# Reading the interface of a minibinder for 5-formyltetrahydrofolate cyclo-ligase

Target, 5-formyltetrahydrofolate cyclo-ligase from Pseudobutyrivibrio: MERYQSSKELRLTYKQLRDEAPIDLRNCKSKAIVSNVLALLESDFKGANIFLCYYPFGSEINLLPLYEKLLAEGRLLYFPVSDAKNHRLYFYKISDLKKDFHVGAYNIMEPNDTLKVFEYDINQNIICITPGLIFDRAFNRIGYGAGFYDRFLSDKPNIIKLAPCFESQLLASIPSQAHDIKMDIIITENEVLKGDKL

Starting binder, 80 residues: SAEEELERDVRGFRESMRAFLEAFPSLSKEERKERLKALMIQFYEAVVRAEPEKNKEIEKRLNKVYHEGAQRIVELREAE

Modelled complex:
Amino acid sequence: MERYQSSKELRLTYKQLRDEAPIDLRNCKSKAIVSNVLALLESDFKGANIFLCYYPFGSEINLLPLYEKLLAEGRLLYFPVSDAKNHRLYFYKISDLKKDFHVGAYNIMEPNDTLKVFEYDINQNIICITPGLIFDRAFNRIGYGAGFYDRFLSDKPNIIKLAPCFESQLLASIPSQAHDIKMDIIITENEVLKGDKL
Amino acid sequence: SAEEELERDVRGFRESMRAFLEAFPSLSKEERKERLKALMIQFYEAVVRAEPEKNKEIEKRLNKVYHEGAQRIVELREAE
Repeated sequence: MERYQSSKELRLTYKQLRDEAPIDLRNCKSKAIVSNVLALLESDFKGANIFLCYYPFGSEINLLPLYEKLLAEGRLLYFPVSDAKNHRLYFYKISDLKKDFHVGAYNIMEPNDTLKVFEYDINQNIICITPGLIFDRAFNRIGYGAGFYDRFLSDKPNIIKLAPCFESQLLASIPSQAHDIKMDIIITENEVLKGDKL
Repeated sequence: SAEEELERDVRGFRESMRAFLEAFPSLSKEERKERLKALMIQFYEAVVRAEPEKNKEIEKRLNKVYHEGAQRIVELREAE
């Protein structure tokens, strides 16, 4: 079986399984994941002040309580807009999770494009809360197929990649390619996995 | 007992998953969706039924059955 075909059916299957899980189950697990992320940030990343985030869509983990807490603590949060023409992500600074967003195509929440654009500085401590559909215990990620995050992160190795993940979406192994970006941390409702950065 | 109820629920979910997988090639796309929804409701109800101190254990065991079933679904879809 070719890796391309395996990845397609894997995405379709796990997307459907996540979508068909009852919302109460997903909400309960989301709360646990948020709690685990906050605990890790307090214990291991007290100095991290800049967060690249994503606005949860559909059956994704409900991260909004995490973002509310981080904003209340005075952290700097940036949210993405994809530029399909140039195959790039641009991140915009958010101060208000309601006022600073608008509803874009397909009911996806997008930051207002008049906000301050994130500019990468290698000397800053940056955490990217990285979206994905499927992760594995070797820290590989399968996203939704467009490669925006892989492209954005590929030349920014100092950014810590933190992946919130339902345990039901965490596999022992998934197909991966040489260009795919590995996560540094995977956090589920039940465990925190930290990668080897040697 | 709480342990006996947990074992019964895990076994029931495993049997439901097995039955779904056996029927999978003969089910329509819409029938597959409805059966998957029913399986996930069964998963959730088993977690809710468990005693609070057993929730982590039953979720771990149900997730094992879930991942094995999902792997088989991928294999069945690739064979089509």

The target site is largely helical. It includes nonpolar Leu10, Tyr14, Leu17 and Leu25, polar Thr13 and Gln16, and a region containing Lys29, Glu167, Ser168, Glu189 and Asn190. The binder faces it with helices 2 and 3.

All structures and binding outcomes here come from computation, and none has been measured. Each mutant is compared with the parent, meaning the best design so far.

## 1. Position 63

Q: What does p.Asn63Leu do in helix 3?

A: Predicted affinity rises, and this mutant becomes the parent. Asn63 only grazes target Lys29, Glu167 and Ser168, whereas leucine rests against the latter two. Binder Glu59 also gains a salt bridge to target Lys29. The nonpolar side chain probably fits this surface more snugly.

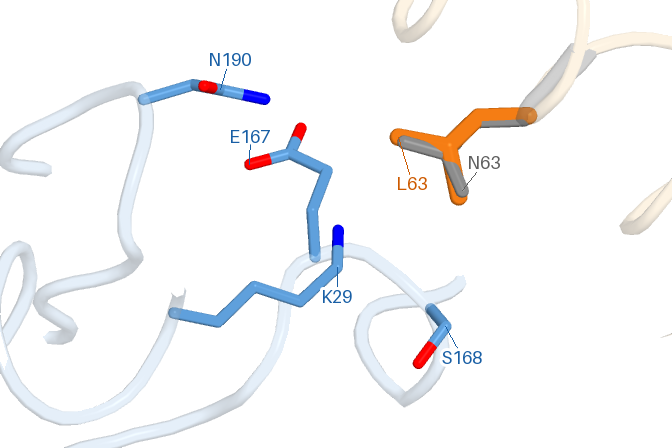
The p.Asn63Leu replacement, with the old side chain gray, the new one orange, and target Lys29, Glu167, Ser168 and Asn190 blue. Dashes in these pictures mark polar contacts in a single prediction; the text goes by what most predictions agree on, which may be fewer bonds.

## 2. Position 44

Q: How does p.Tyr44Asn fare in helix 2?

A: Predicted binding is essentially unchanged, and the parent stays. Tyrosine touches target Pro22, Asp24 and Leu25, while the smaller asparagine keeps only Leu25. A new hydrogen bond from binder His67 to the backbone of target Leu170 may offset the loss.

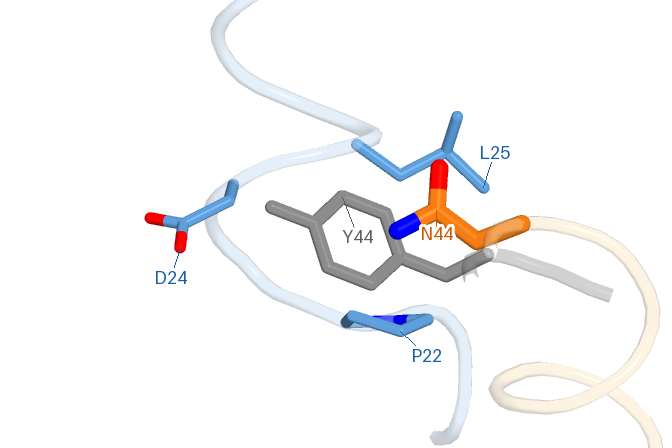
The p.Tyr44Asn replacement beside target Pro22, Asp24 and Leu25.

## 3. Position 41

Q: What follows from p.Ile41Val in helix 2?

A: It is predicted to be tolerated but is not carried forward. Both side chains merely brush target Pro22, so trimming one carbon probably costs little.

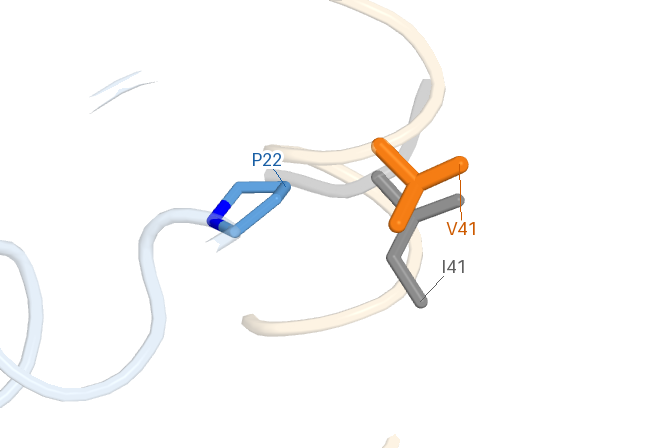
The p.Ile41Val replacement near target Pro22.

## 4. Position 70

Q: What is the effect of p.Ala70Lys in helix 3?

A: Predicted affinity falls sharply, so Ala70 stays. Alanine lies against target Tyr14, and a long, charged side chain may not fit there. The mutant cannot be placed reliably on the target, leaving its contacts unknown.

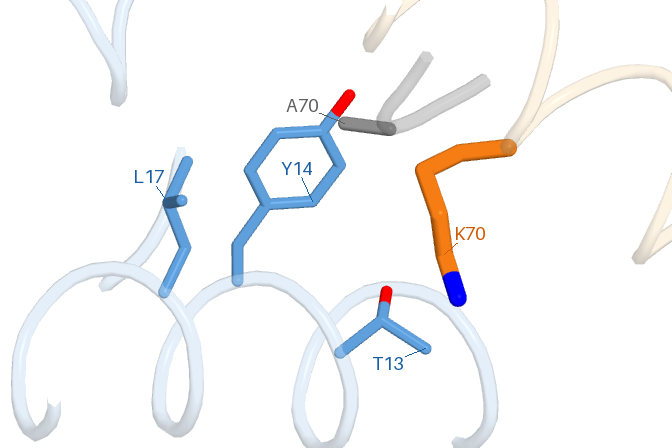
The p.Ala70Lys site with target Thr13, Tyr14 and Leu17.

## 5. Position 67

Q: How does the binder respond to p.His67Met in helix 3?

A: It is predicted to bind far more weakly, and His67 is kept. Histidine hydrogen-bonds to target Tyr14 and the backbone of Glu167. Methionine touches target Tyr14, Ser168 and Leu171 but makes neither bond, suggesting that packing cannot substitute for them.

The binder also shifts. Its Met40 gains target Gln16 and Leu17, and its Tyr44 hydrogen-bonds to the Leu17 backbone. Binder Lys33, Leu36 and Met40 lose target Glu20, Gln16 and Ala21, respectively.

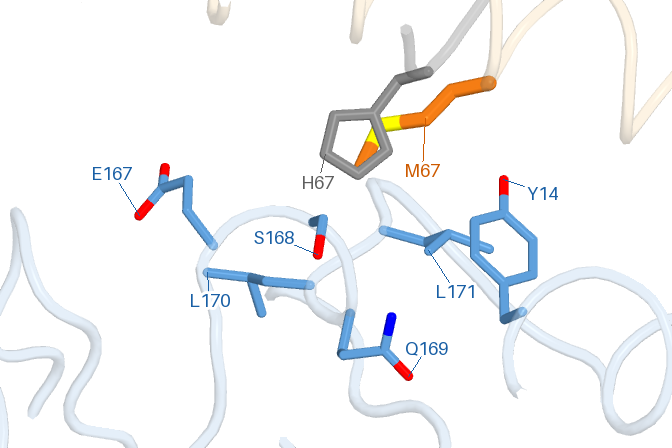
The p.His67Met replacement among target Tyr14, Glu167, Ser168 and Leu171.

## 6. Position 64

Q: What happens with p.Lys64Arg in helix 3?

A: Predicted affinity holds about level, and the parent stays. Despite some contact changes elsewhere, neither side chain touches the target steadily, and both are positive, which probably explains the indifference.

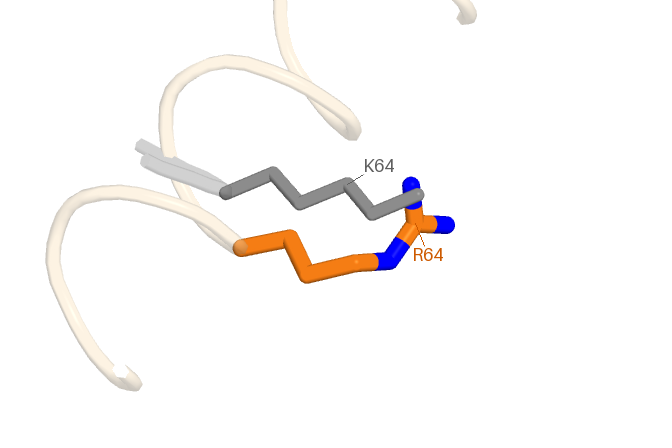
The p.Lys64Arg replacement, with no target residue near enough to draw.

## 7. Position 70

Q: How does p.Ala70Trp fare?

A: It is predicted to be severely damaging and is set aside. Alanine contacts target Tyr14, while tryptophan also reaches Glu9 and Thr13, and the binder shifts as in mutant 5. Together with the lysine result, this suggests that helix 3 needs a small residue here to sit close.

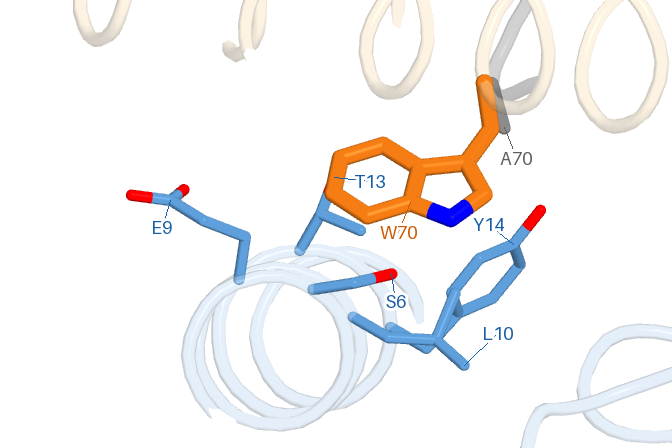
The p.Ala70Trp replacement near target Glu9, Thr13 and Tyr14, with the old binder laid onto the new pose.

## 8. Position 56

Q: What does p.Lys56Leu do in helix 3?

A: Predicted binding is reduced, so Lys56 remains. Lysine donates a hydrogen bond to target Asn190, which nonpolar leucine scarcely reaches. Losing that bond is a plausible cause, although the binder also shifts as in mutant 5.

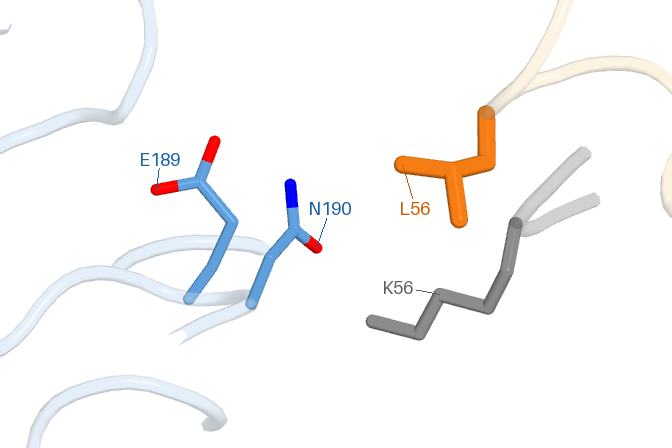
The p.Lys56Leu replacement beside target Glu189 and Asn190.

## 9. Position 77

Q: What follows from p.Arg77Tyr in helix 3?

A: Predicted affinity falls, and the parent stays. Arginine touches target Glu9 and hydrogen-bonds to Thr13 and Gln16. Tyrosine retains only the Glu9 contact, and the binder moves. Its large, rigid ring may be awkward to accommodate.

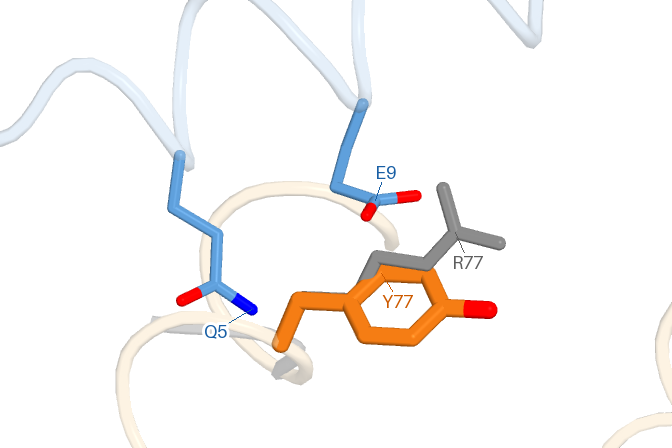
The p.Arg77Tyr replacement near target Gln5 and Glu9, with the old binder superimposed on the new pose.

## 10. Position 63

Q: What is the effect of p.Leu63Glu?

A: The mutant is predicted to bind much more weakly, so Leu63 stays. Glutamate keeps leucine's contact with target Glu167 and adds a salt bridge to Lys29, but loses Ser168 and approaches the negative Glu189. Binder His67 also loses its hydrogen bond to target Tyr14. Repulsion and these losses probably outweigh the bridge.

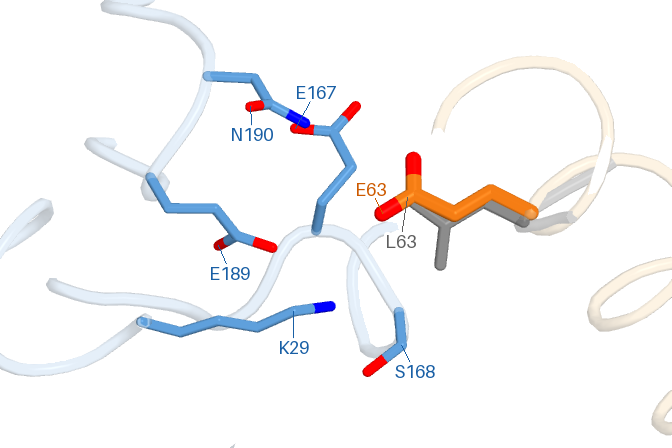
The p.Leu63Glu replacement among target Lys29, Glu167, Ser168 and Glu189.

## 11. Position 63

Q: What happens with p.Leu63Arg?

A: Predicted binding is greatly reduced, and leucine is again kept. Both residues lie against target Glu167 and Ser168, and binder His67 gains target Leu171, so the contacts do not explain the drop. Partly burying a charge of either sign may be costly here.

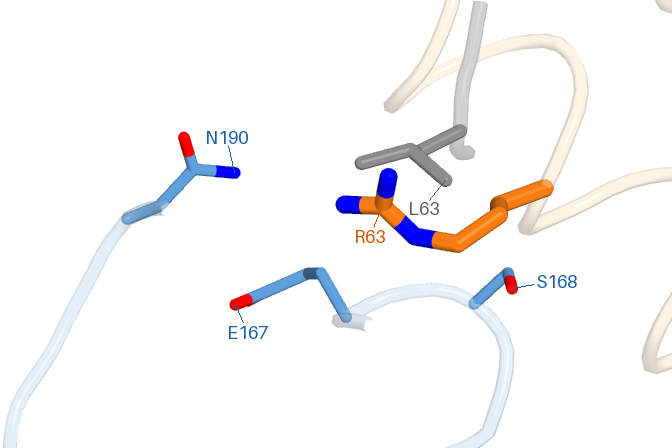
The p.Leu63Arg replacement beside target Glu167, Ser168 and Asn190.

## 12. Position 77

Q: How does p.Arg77Ser fare?

A: It is predicted to be tolerated, though the parent stays. Serine loses arginine's hydrogen bonds to target Thr13 and Gln16 and only skims Glu9, while the binder shifts as in mutant 5. Those bonds therefore seem dispensable, and their loss alone is unlikely to explain the tyrosine result.

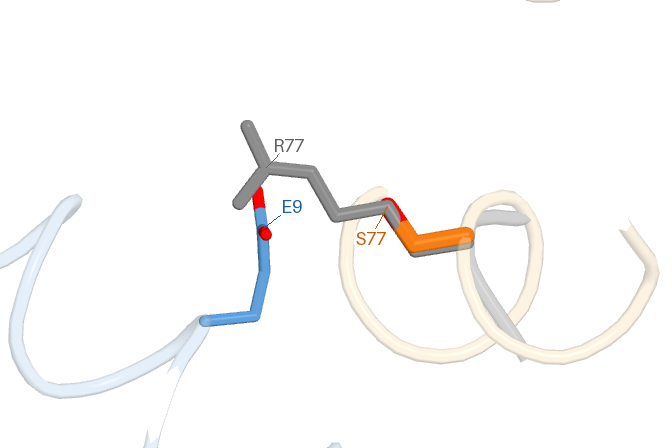
The p.Arg77Ser replacement near target Glu9, with the old binder laid onto the new pose.

## 13. Position 77

Q: What does p.Arg77His do?

A: Predicted binding is about unchanged, and Arg77 remains. Histidine hydrogen-bonds to target Glu9 instead of Thr13 and Gln16, with the same shift of the binder. This smaller ring appears easier to accommodate than tyrosine's.

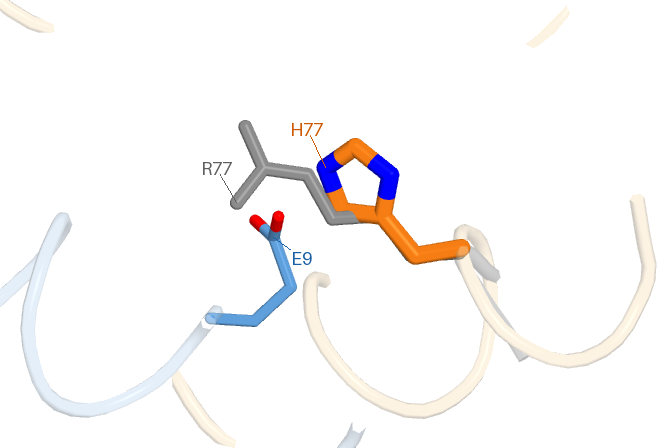
The p.Arg77His replacement near target Glu9, with the old binder overlaid on the new pose.

## 14. Position 66

Q: What follows from p.Tyr66Leu in helix 3?

A: The mutant is predicted to bind more tightly and becomes the parent. Tyrosine touches target Leu17 and Ser168 and hydrogen-bonds to Gln169, whereas leucine keeps only Leu17.

As the binder shifts, its Met40 gains target Gln16 and Leu17, and its Tyr44 bonds to the Leu17 backbone. Binder Lys33, Met40 and Tyr44 lose target Glu20, Ala21 and Asp24, respectively. Leucine may allow closer nonpolar packing around target Leu17. Similar shifts accompany unchanged and reduced predicted binding, so movement alone does not explain the gain.

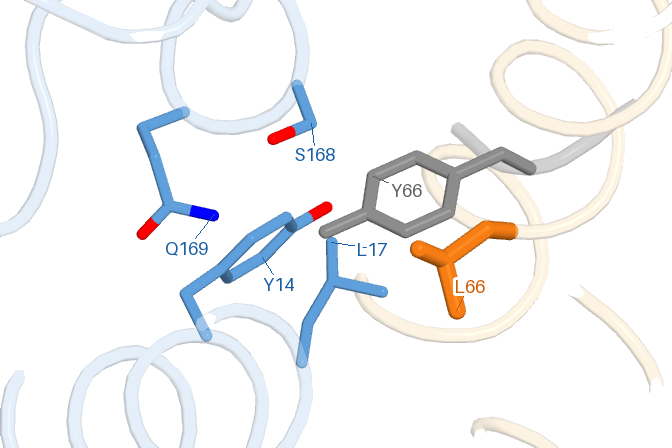
The p.Tyr66Leu replacement among target Tyr14, Leu17, Ser168 and Gln169.

## 15. Position 66

Q: What is the effect of p.Leu66Asp?

A: Predicted affinity falls steeply, so Leu66 stays. Leucine rests on target Leu17, but no trustworthy placement emerges for the aspartate mutant. A carboxylate probably suits this nonpolar patch poorly.

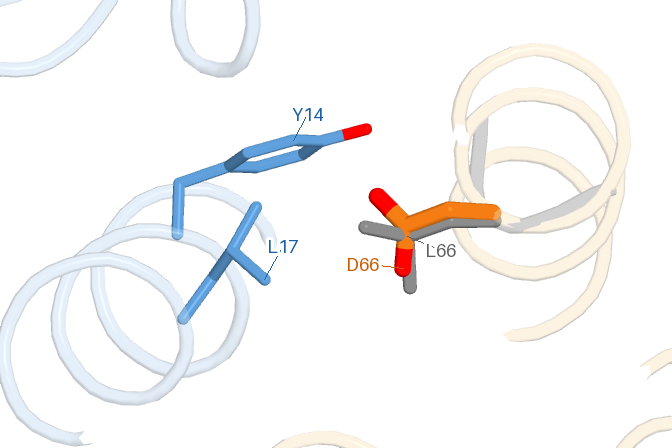
The p.Leu66Asp replacement near target Tyr14 and Leu17, with the mutant laid onto the parent's pose.

## The final design and what the target wants

The best design carries p.Asn63Leu + p.Tyr66Leu and is predicted to bind far more tightly than the starting binder, with a confidently modelled interface.

Final binder: SAEEELERDVRGFRESMRAFLEAFPSLSKEERKERLKALMIQFYEAVVRAEPEKNKEIEKRLLKVLHEGAQRIVELREAE

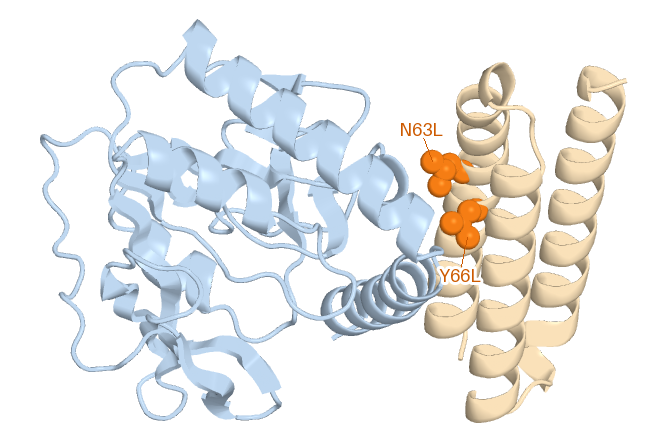
The whole final complex, with the target pale blue, the binder pale orange, and the side chains changed by p.Asn63Leu + p.Tyr66Leu as orange spheres.

On binder helix 3, the predictions favor leucine at 63 against target Ser168 and at 66 against target Leu17. They also favor a hydrogen-bonding histidine at 67 and a small residue at 70, both facing target Tyr14, and lysine at 56 to reach target Asn190. On helix 2, Met40, Phe43 and Tyr44 help cover target Leu17, although only Tyr44 is varied, and it tolerates asparagine. Binder positions 41 and 64 accept conservative replacements, and 77 accepts serine or histidine.

The predictions argue against charge at binder position 63, aspartate at 66, methionine at 67, bulk at 70, leucine at 56 and tyrosine at 77.